The starting design was an 83-residue helical minibinder, modelled against a protein adenylyltransferase (possibly a single domain of it). Every structure and binding outcome described here was computed, and none was measured.

Target sequence: MENLTKEIILEEIEKNKQTLKKLGVKTLTLFGSFARDEQKKSSDIDFLVEFEEGRGLFDDYMGALHFLEELFNKKIDLVKPHLVKNALKPYILEGVKYDTKI

Starting design: GGSAGMSAEDLRELARNDPEYRFLMRVIAKLLKGEKVSKEDLKKAKKALNNYDRIHEAFAFIWKVDRELGKKAEKAAKEILAQ

Predicted complex (target, then binder):
């Protein structure tokens, strides 16, 4: 059984920067239970995504979502920072997270 | 834990309060039924798909909760983007 961790997730993102770059991703930020080392087997992987200027339209967004889902074989929450609900902002934007610049 | 992305309640609020989302979903529904959609409506739907970030998260939600509907909706969306 695969035991996915923050370290493995960050390593896999690094290995796949070229694909993410082709999908227009500028920054991918791990947050949530995986970032806090509190994940369970059922946990979704939570990412904030920023796209390059002029990118991040429908195909880029859905392409990134599908790619990450296939890469990790887990459900992905792919969240744009400006759409984060106000009640969650302290926990997401000011909480434990790991930014990877693509 | 809870999801940081779009919830079922968020989707219901979008359907109640967002005419652009409702318009896009009507176009999607027509395409899934095999009904014709005017060129003007397809052009308008294409703008919604590309320019309205919350609609992207709505498609992500559908994909997450109903994979078969998500596949069909995304196929219709790609038809819209292709004109």

The binder's third, fourth and fifth helices gathered around target F58, touching it through L49, H56, F59, E74, A77 and L81. Along helix 4, binder D53 and H56 engaged target K80, A60 lay against target Y61, W63 met target H66 and E69, and K64 paired with target D44 and D77. The binder's N-terminal loop reached target F31 and D77.

As a result of S3Y and A60G, predicted affinity fell. In the N-terminal loop, serine's hydrogen bond to target D77 gave way to glancing tyrosine contacts, while on helix 4 glycine only grazed target Y61. Binder F59 also lost target M62. Glycine removes a packing methyl group and tends to loosen helices, a plausible cause, though the mutations were not separated. The starting design remained the running best.

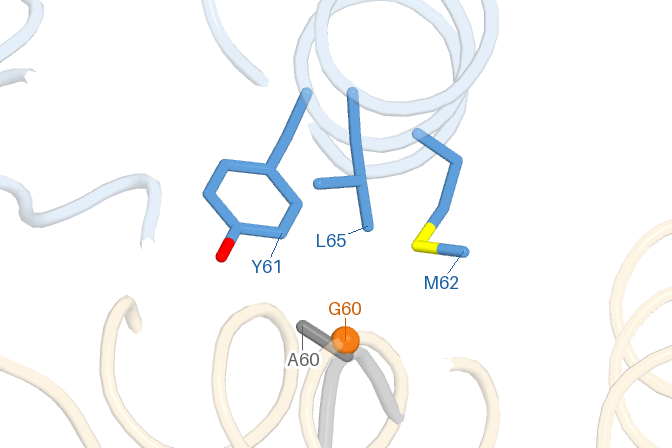
A60G is shown beside target Y61, M62 and L65, with the old side chain in gray, the new in orange and target residues in blue. Dashes in these pictures mark polar contacts in a single prediction; only those that persist from model to model count as bonds in the text.

In this binder, L49F and K78A sharply reduced predicted binding. L49 on helix 3 had rested against target F58, and K78 on helix 5 had only brushed target D59. The variant could not be placed reliably, so crowding of F58 by the larger ring was only a guess.

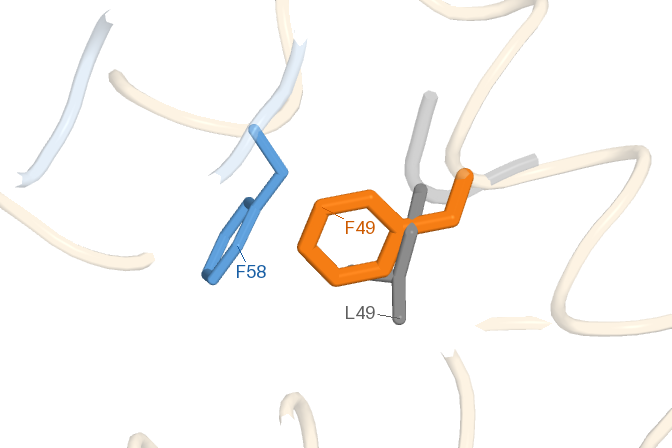
L49F is overlaid on the earlier pose beside target F58.

S3Y with N51Y gave what was predicted to be a better binder. On helix 3, N51 had made no lasting contact, whereas Y51 lay against target L57, plausibly covering a hydrophobic side chain with its ring. Y3 merely skimmed target L88, and binder E74 lost target F58. Since S3Y had also accompanied A60G, the partner mutations evidently made the difference between those variants. S3Y and N51Y were both carried into the new running best.

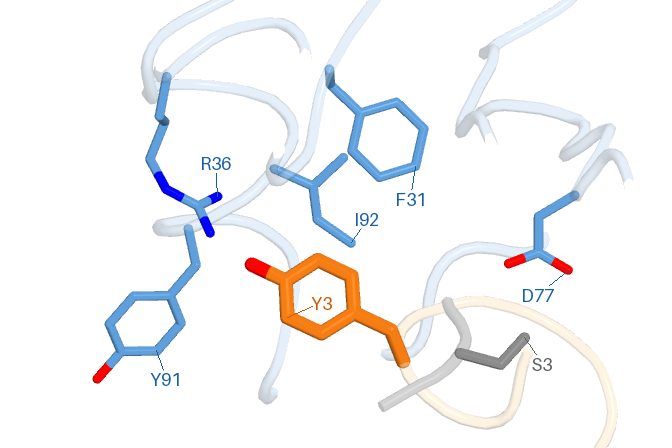
S3Y is shown with target F31, R36, D77, Y91 and I92.

A4E and E57R were computed to be strongly unfavorable. Binder A4 had touched target F31 and V79, and E57 on helix 4 had touched target L83. No dependable pose emerged. A charge beside hydrophobic residues, or an arginine near target K80, might each have been costly.

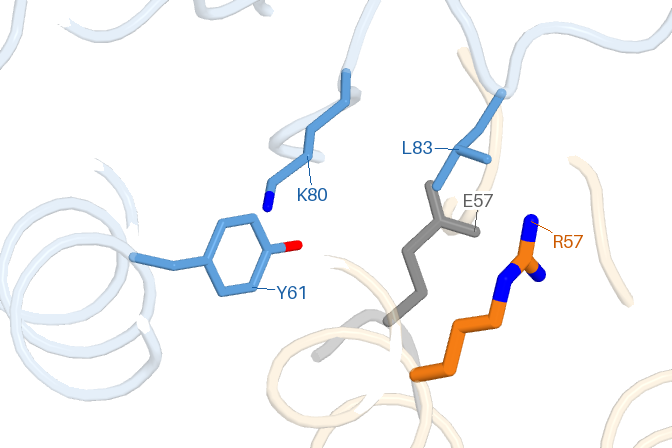
E57R is overlaid on the earlier pose near target Y61, K80 and L83.

G1H and H56K appeared to compromise predicted binding severely. The terminal glycine had hardly met the target, but H56 had nestled among target L57, F58 and Y61 while hydrogen-bonding to K80. Lysine would bring a positive charge toward that target lysine and offer no ring for packing, although the pose was too uncertain to confirm this.

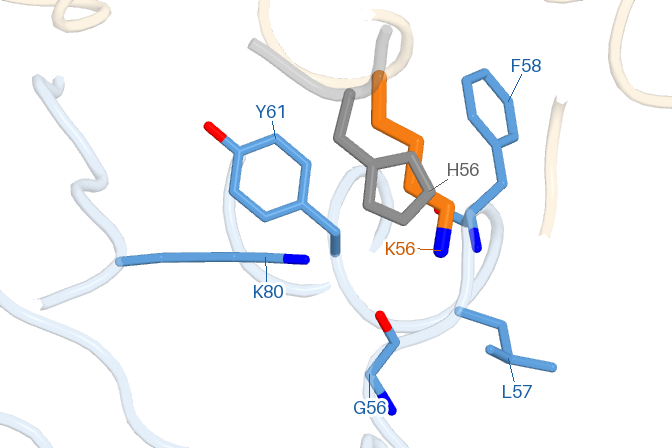
H56K is overlaid on the earlier pose among target L57, F58, Y61 and K80.

The model said L49F and E57D greatly weakened the interface. F49 still met target F58, but the shorter D57 scarcely reached target Y61 and L83. Binder N50 and Y51 both let go of target L57, and N50 lost a hydrogen bond to the target F58 backbone. Both variants containing L49F had fared badly, suggesting that extra bulk there disturbed the seating of helix 3.

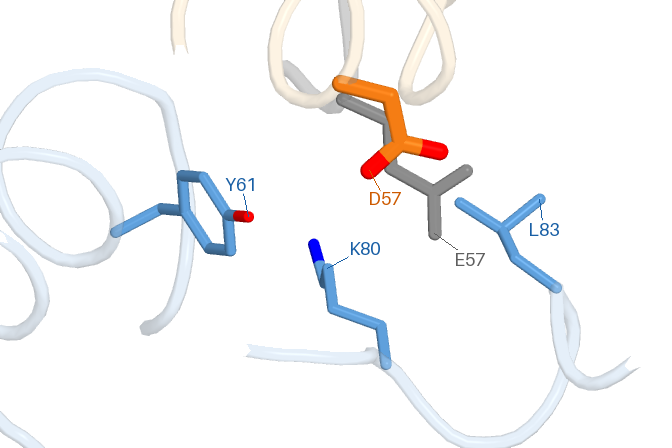
E57D is shown with target Y61, K80 and L83.

With F59Y and E74D, much of the predicted affinity was lost. Binder F59 had lain against target F58 and M62, while E74 on helix 5 had touched target M62 and hydrogen-bonded to H66. With no trustworthy pose, either a hydroxyl in a hydrophobic patch or an acid too short to reach could have been responsible.

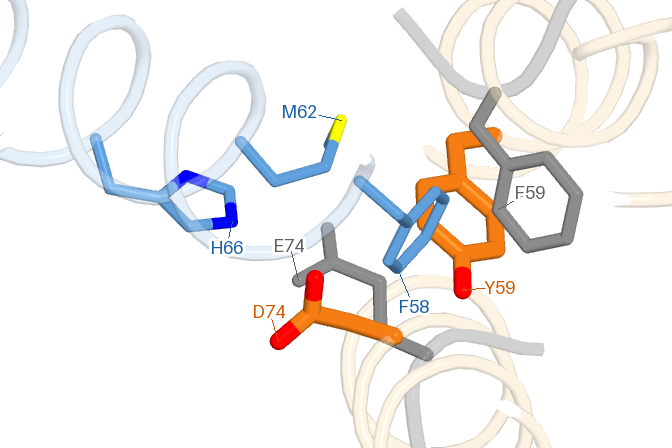
E74D and F59Y are overlaid on the earlier pose beside target F58, M62 and H66.

A4W and H56S reduced modelled binding steeply. W4 kept target F31 and reached Y91 and I92, and binder E74 regained target F58. Serine, however, retained only target Y61 among the histidine's partners, and both the N50 hydrogen bond and the Y51 packing disappeared from binder helix 3. New contacts at the edge apparently could not replace those lost at the center.

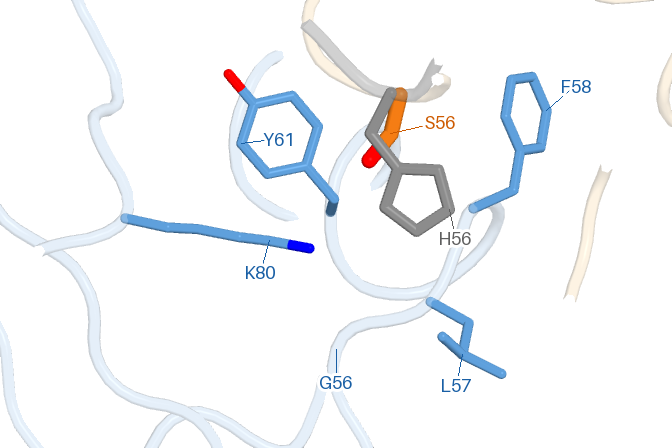
H56S is shown among target L57, F58, Y61 and K80.

A4D with K78D was predicted to make a far worse binder, with no settled pose. In the running best, K78 formed a salt bridge with target D59, which aspartate would be expected to repel. D4 also put an acid where alanine had touched target F31 and V79, near several target aspartates.

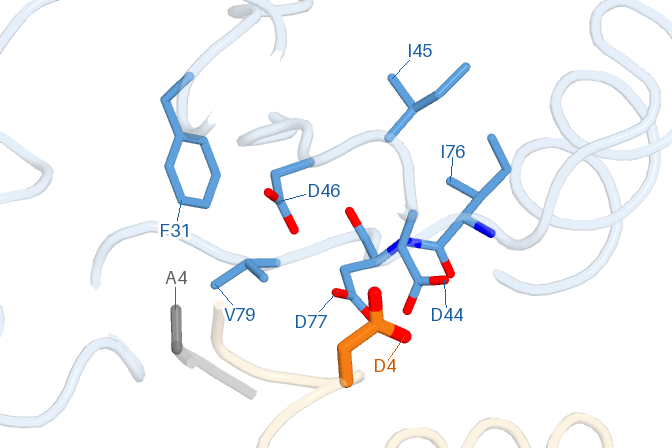
A4D is overlaid on the earlier pose near target F31, D44, D46, D77 and V79.

E57W and E74Y had essentially no computed effect. W57 touched target L83 as glutamate had. Y74 kept target M62 and H66, giving up the hydrogen bond to H66 but adding contact with F58. Large rings were tolerated in this pairing, and the running best stayed unchanged.

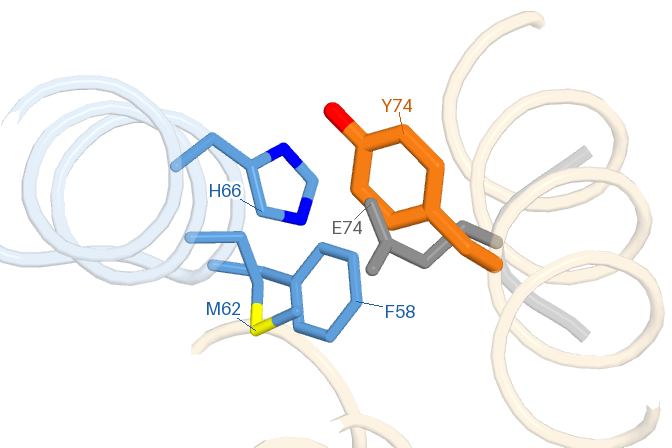
E74Y is shown with target F58, M62 and H66.

E57Q and A73L appeared to boost predicted binding. Q57 kept target L83 and added hydrogen bonds to target Y61 and the L78 backbone. Glutamine has glutamate's reach, but its neutral amide can donate hydrogen bonds as well as accept them, making it the likelier contributor. Position 73 on helix 5 had no steady target contact before or after, though leucine could have helped indirectly. Both mutations joined the running best.

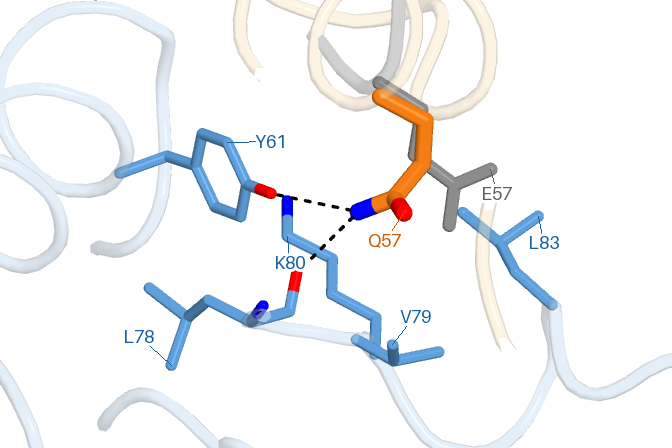
E57Q is shown with target Y61, L78, V79, K80 and L83.

According to the model, Y3L and W63R weakened the interface. Y3 had by now settled against target L88, which leucine only brushed. R63 kept both of tryptophan's partners, hydrogen-bonding to target H66 and forming a salt bridge with E69. Binder R67 lost its own bridge to E69, however, so one ion pair may simply have displaced another. Binder Q57 also exchanged its hydrogen bonds for one to the target K80 backbone.

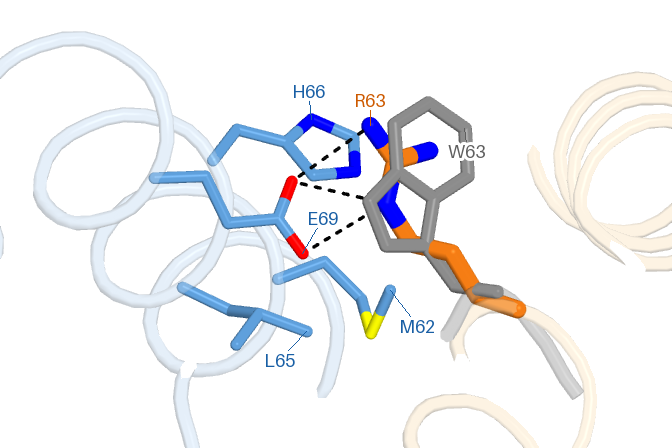
W63R is shown with target M62, L65, H66 and E69.

As a result of Y3L and W63Y, predicted affinity dropped. L3 again made only faint contacts. Y63 kept target H66 and the hydrogen bond to E69 but no longer packed against that glutamate, and binder Q57 switched partners as before. Tryptophan's broader ring may have mattered, although Y3L was a suspect in both variants.

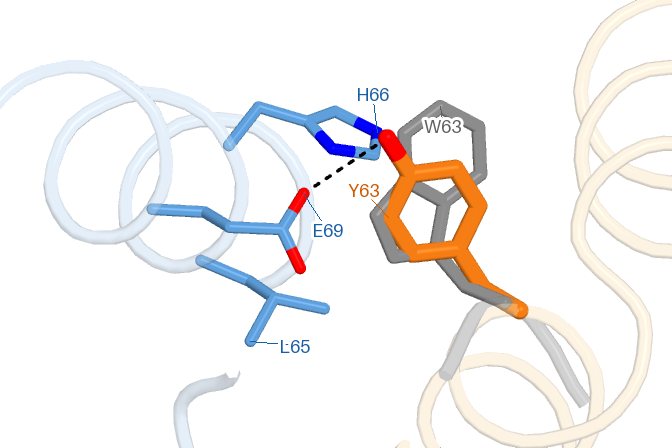
W63Y is shown with target L65, H66 and E69.

In this binder, W63Y and K64R reduced predicted binding. Y63 and Q57 behaved as in the previous variant. R64 kept lysine's salt bridge to target D44, added one to D77, and replaced packing against target K75 with a backbone hydrogen bond. A decline despite the added bridge, with Y3 intact, strengthened the case for tryptophan without isolating it.

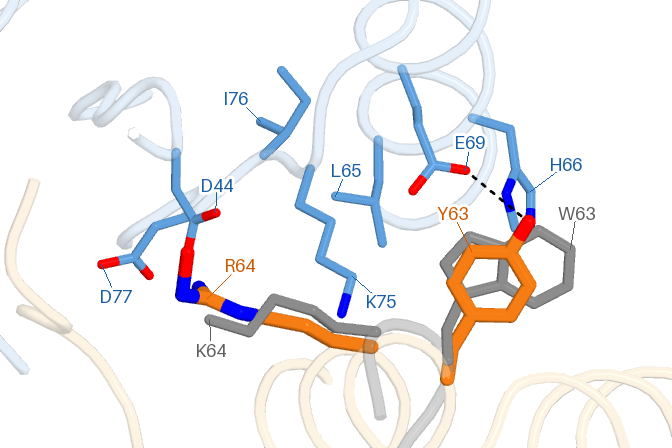
K64R and W63Y are shown with target D44, H66, E69, K75 and D77.

H56D with F59V gave what was expected to be a much worse binder. Both mutations removed rings that had lain against target F58, and the model found no convincing placement. Aspartate might have attracted target K80, but charge presumably could not stand in for the missing packing.

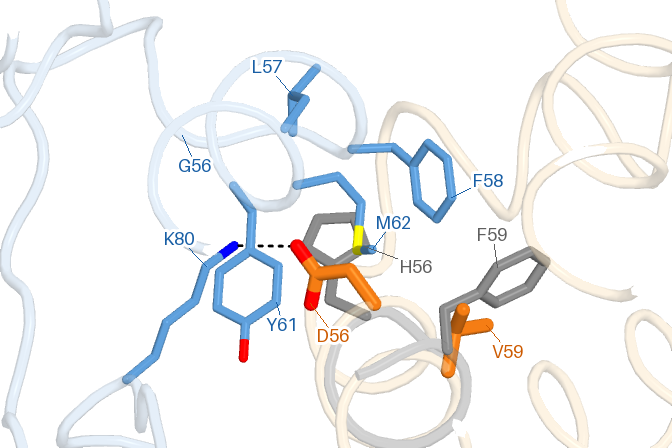
H56D and F59V are overlaid on the earlier pose near target L57, F58, Y61, M62 and K80.

G5L and H56V were computed to be unfavorable. In the binder's loop, L5 met target V79 and L83, where glycine had offered little. V56 held target F58 and Y61 but lost L57 and the hydrogen bond to K80, while binder A4, Y51 and D53 each shed a contact. The decline was milder than with the other H56 replacements, perhaps because valine preserved some packing or L5 compensated.

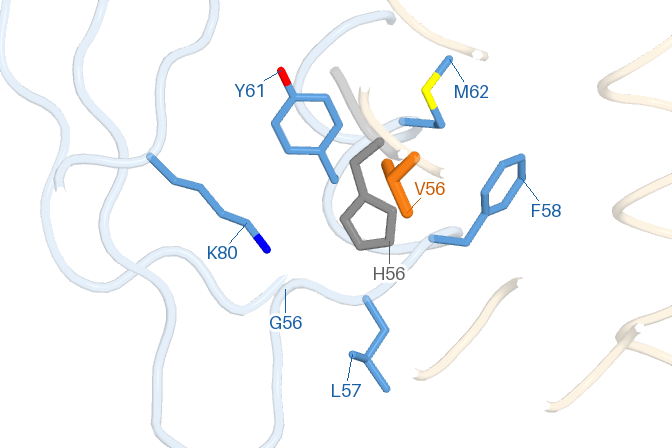
H56V is shown among target L57, F58, Y61, M62 and K80.

Y51I and Q57F appeared to compromise modelled binding badly, leaving no reliable pose. Y51 had covered target L57, and phenylalanine could not reproduce glutamine's hydrogen bonds to target Y61 and L78. Since tryptophan had earlier been tolerated at position 57, bulk alone was a poor explanation, and the cause stayed unresolved.

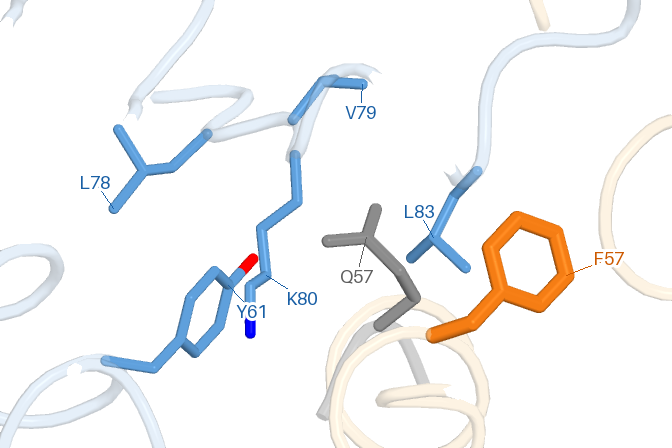
Q57F is overlaid on the earlier pose near target Y61, L78, V79, K80 and L83.

The model said H56S and W63K greatly weakened the interface. S56 again kept only target Y61, with the same losses at binder N50 and Y51, and Q57 lost its bond to target Y61. K63 bonded to target H66 and E69 without rescuing the variant. The repeated pattern suggested that H56 also helped hold helix 3 against the target.

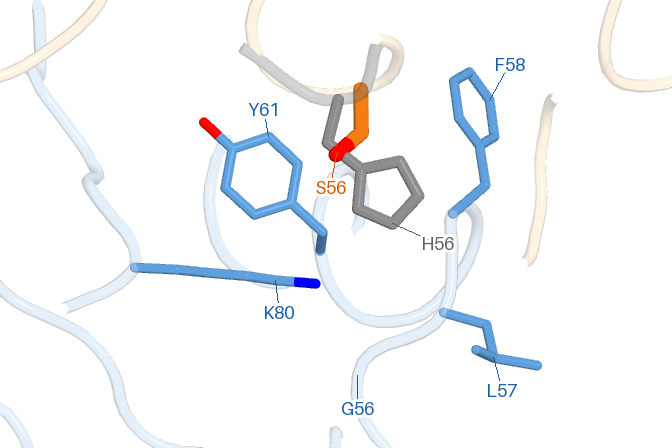
H56S is shown with target G56, L57, F58, Y61 and K80.

With F59Y and K64R, predicted affinity declined. Y59 still lay against target F58 and M62, and R64 kept the bridge to target D44 while trading its packing on K75 for a backbone hydrogen bond. These contacts did not explain the decline, although burying tyrosine's hydroxyl may have carried a cost.

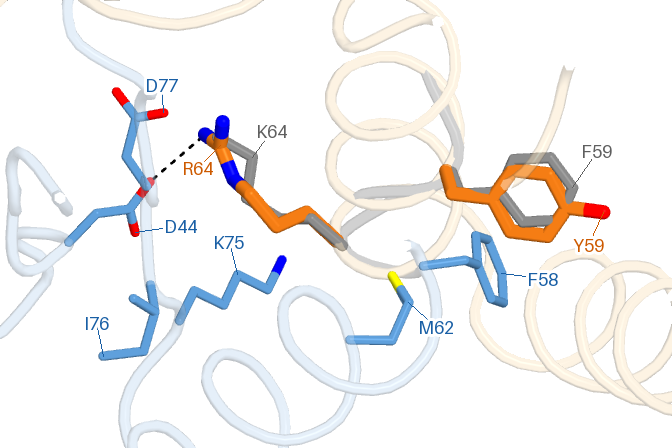
K64R and F59Y are shown with target D44, F58, M62, K75 and D77.

The best design overall carried S3Y, N51Y, E57Q and A73L. It was predicted to bind far better than the starting design, with a confidently modelled interface.

Final design: GGYAGMSAEDLRELARNDPEYRFLMRVIAKLLKGEKVSKEDLKKAKKALNYYDRIHQAFAFIWKVDRELGKKLEKAAKEILAQ

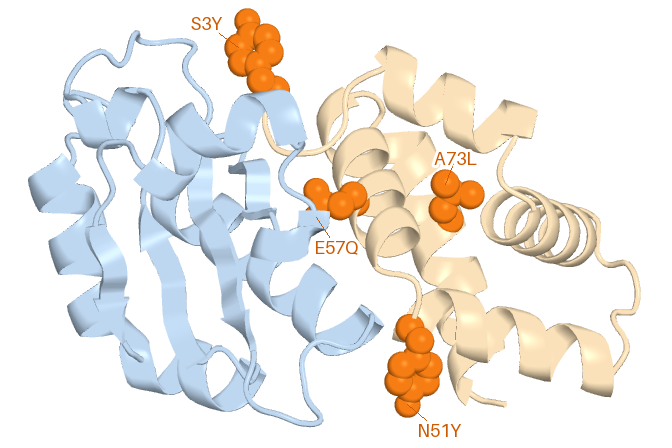
The whole final complex is shown with the target in pale blue, the binder in pale orange and the side chains that differ from the start as orange spheres.

For this target, the predictions favored a closely fitted cover over L57, F58, Y61 and M62. On the binder, that meant leucine at 49, tyrosine at 51, phenylalanine at 59, alanine at 60 and especially histidine at 56, whose ring combined packing with a hydrogen bond to target K80. Around this center they favored glutamine at 57 for hydrogen bonding, tryptophan at 63 against target H66 and E69, and lysine at 64 near target D44. Binder D10, D53 and R67 supplied complementary charges but were never varied.

Because mutations came in pairs, the things to avoid remained inferences. The predictions went against variants that replaced binder H56, F59, W63 or K78, enlarged L49, put glycine at 60, placed an acid at 4, or shortened the side chain at 57 or 74. Extra salt bridges and loop contacts did not make up for disturbed packing along helix 4.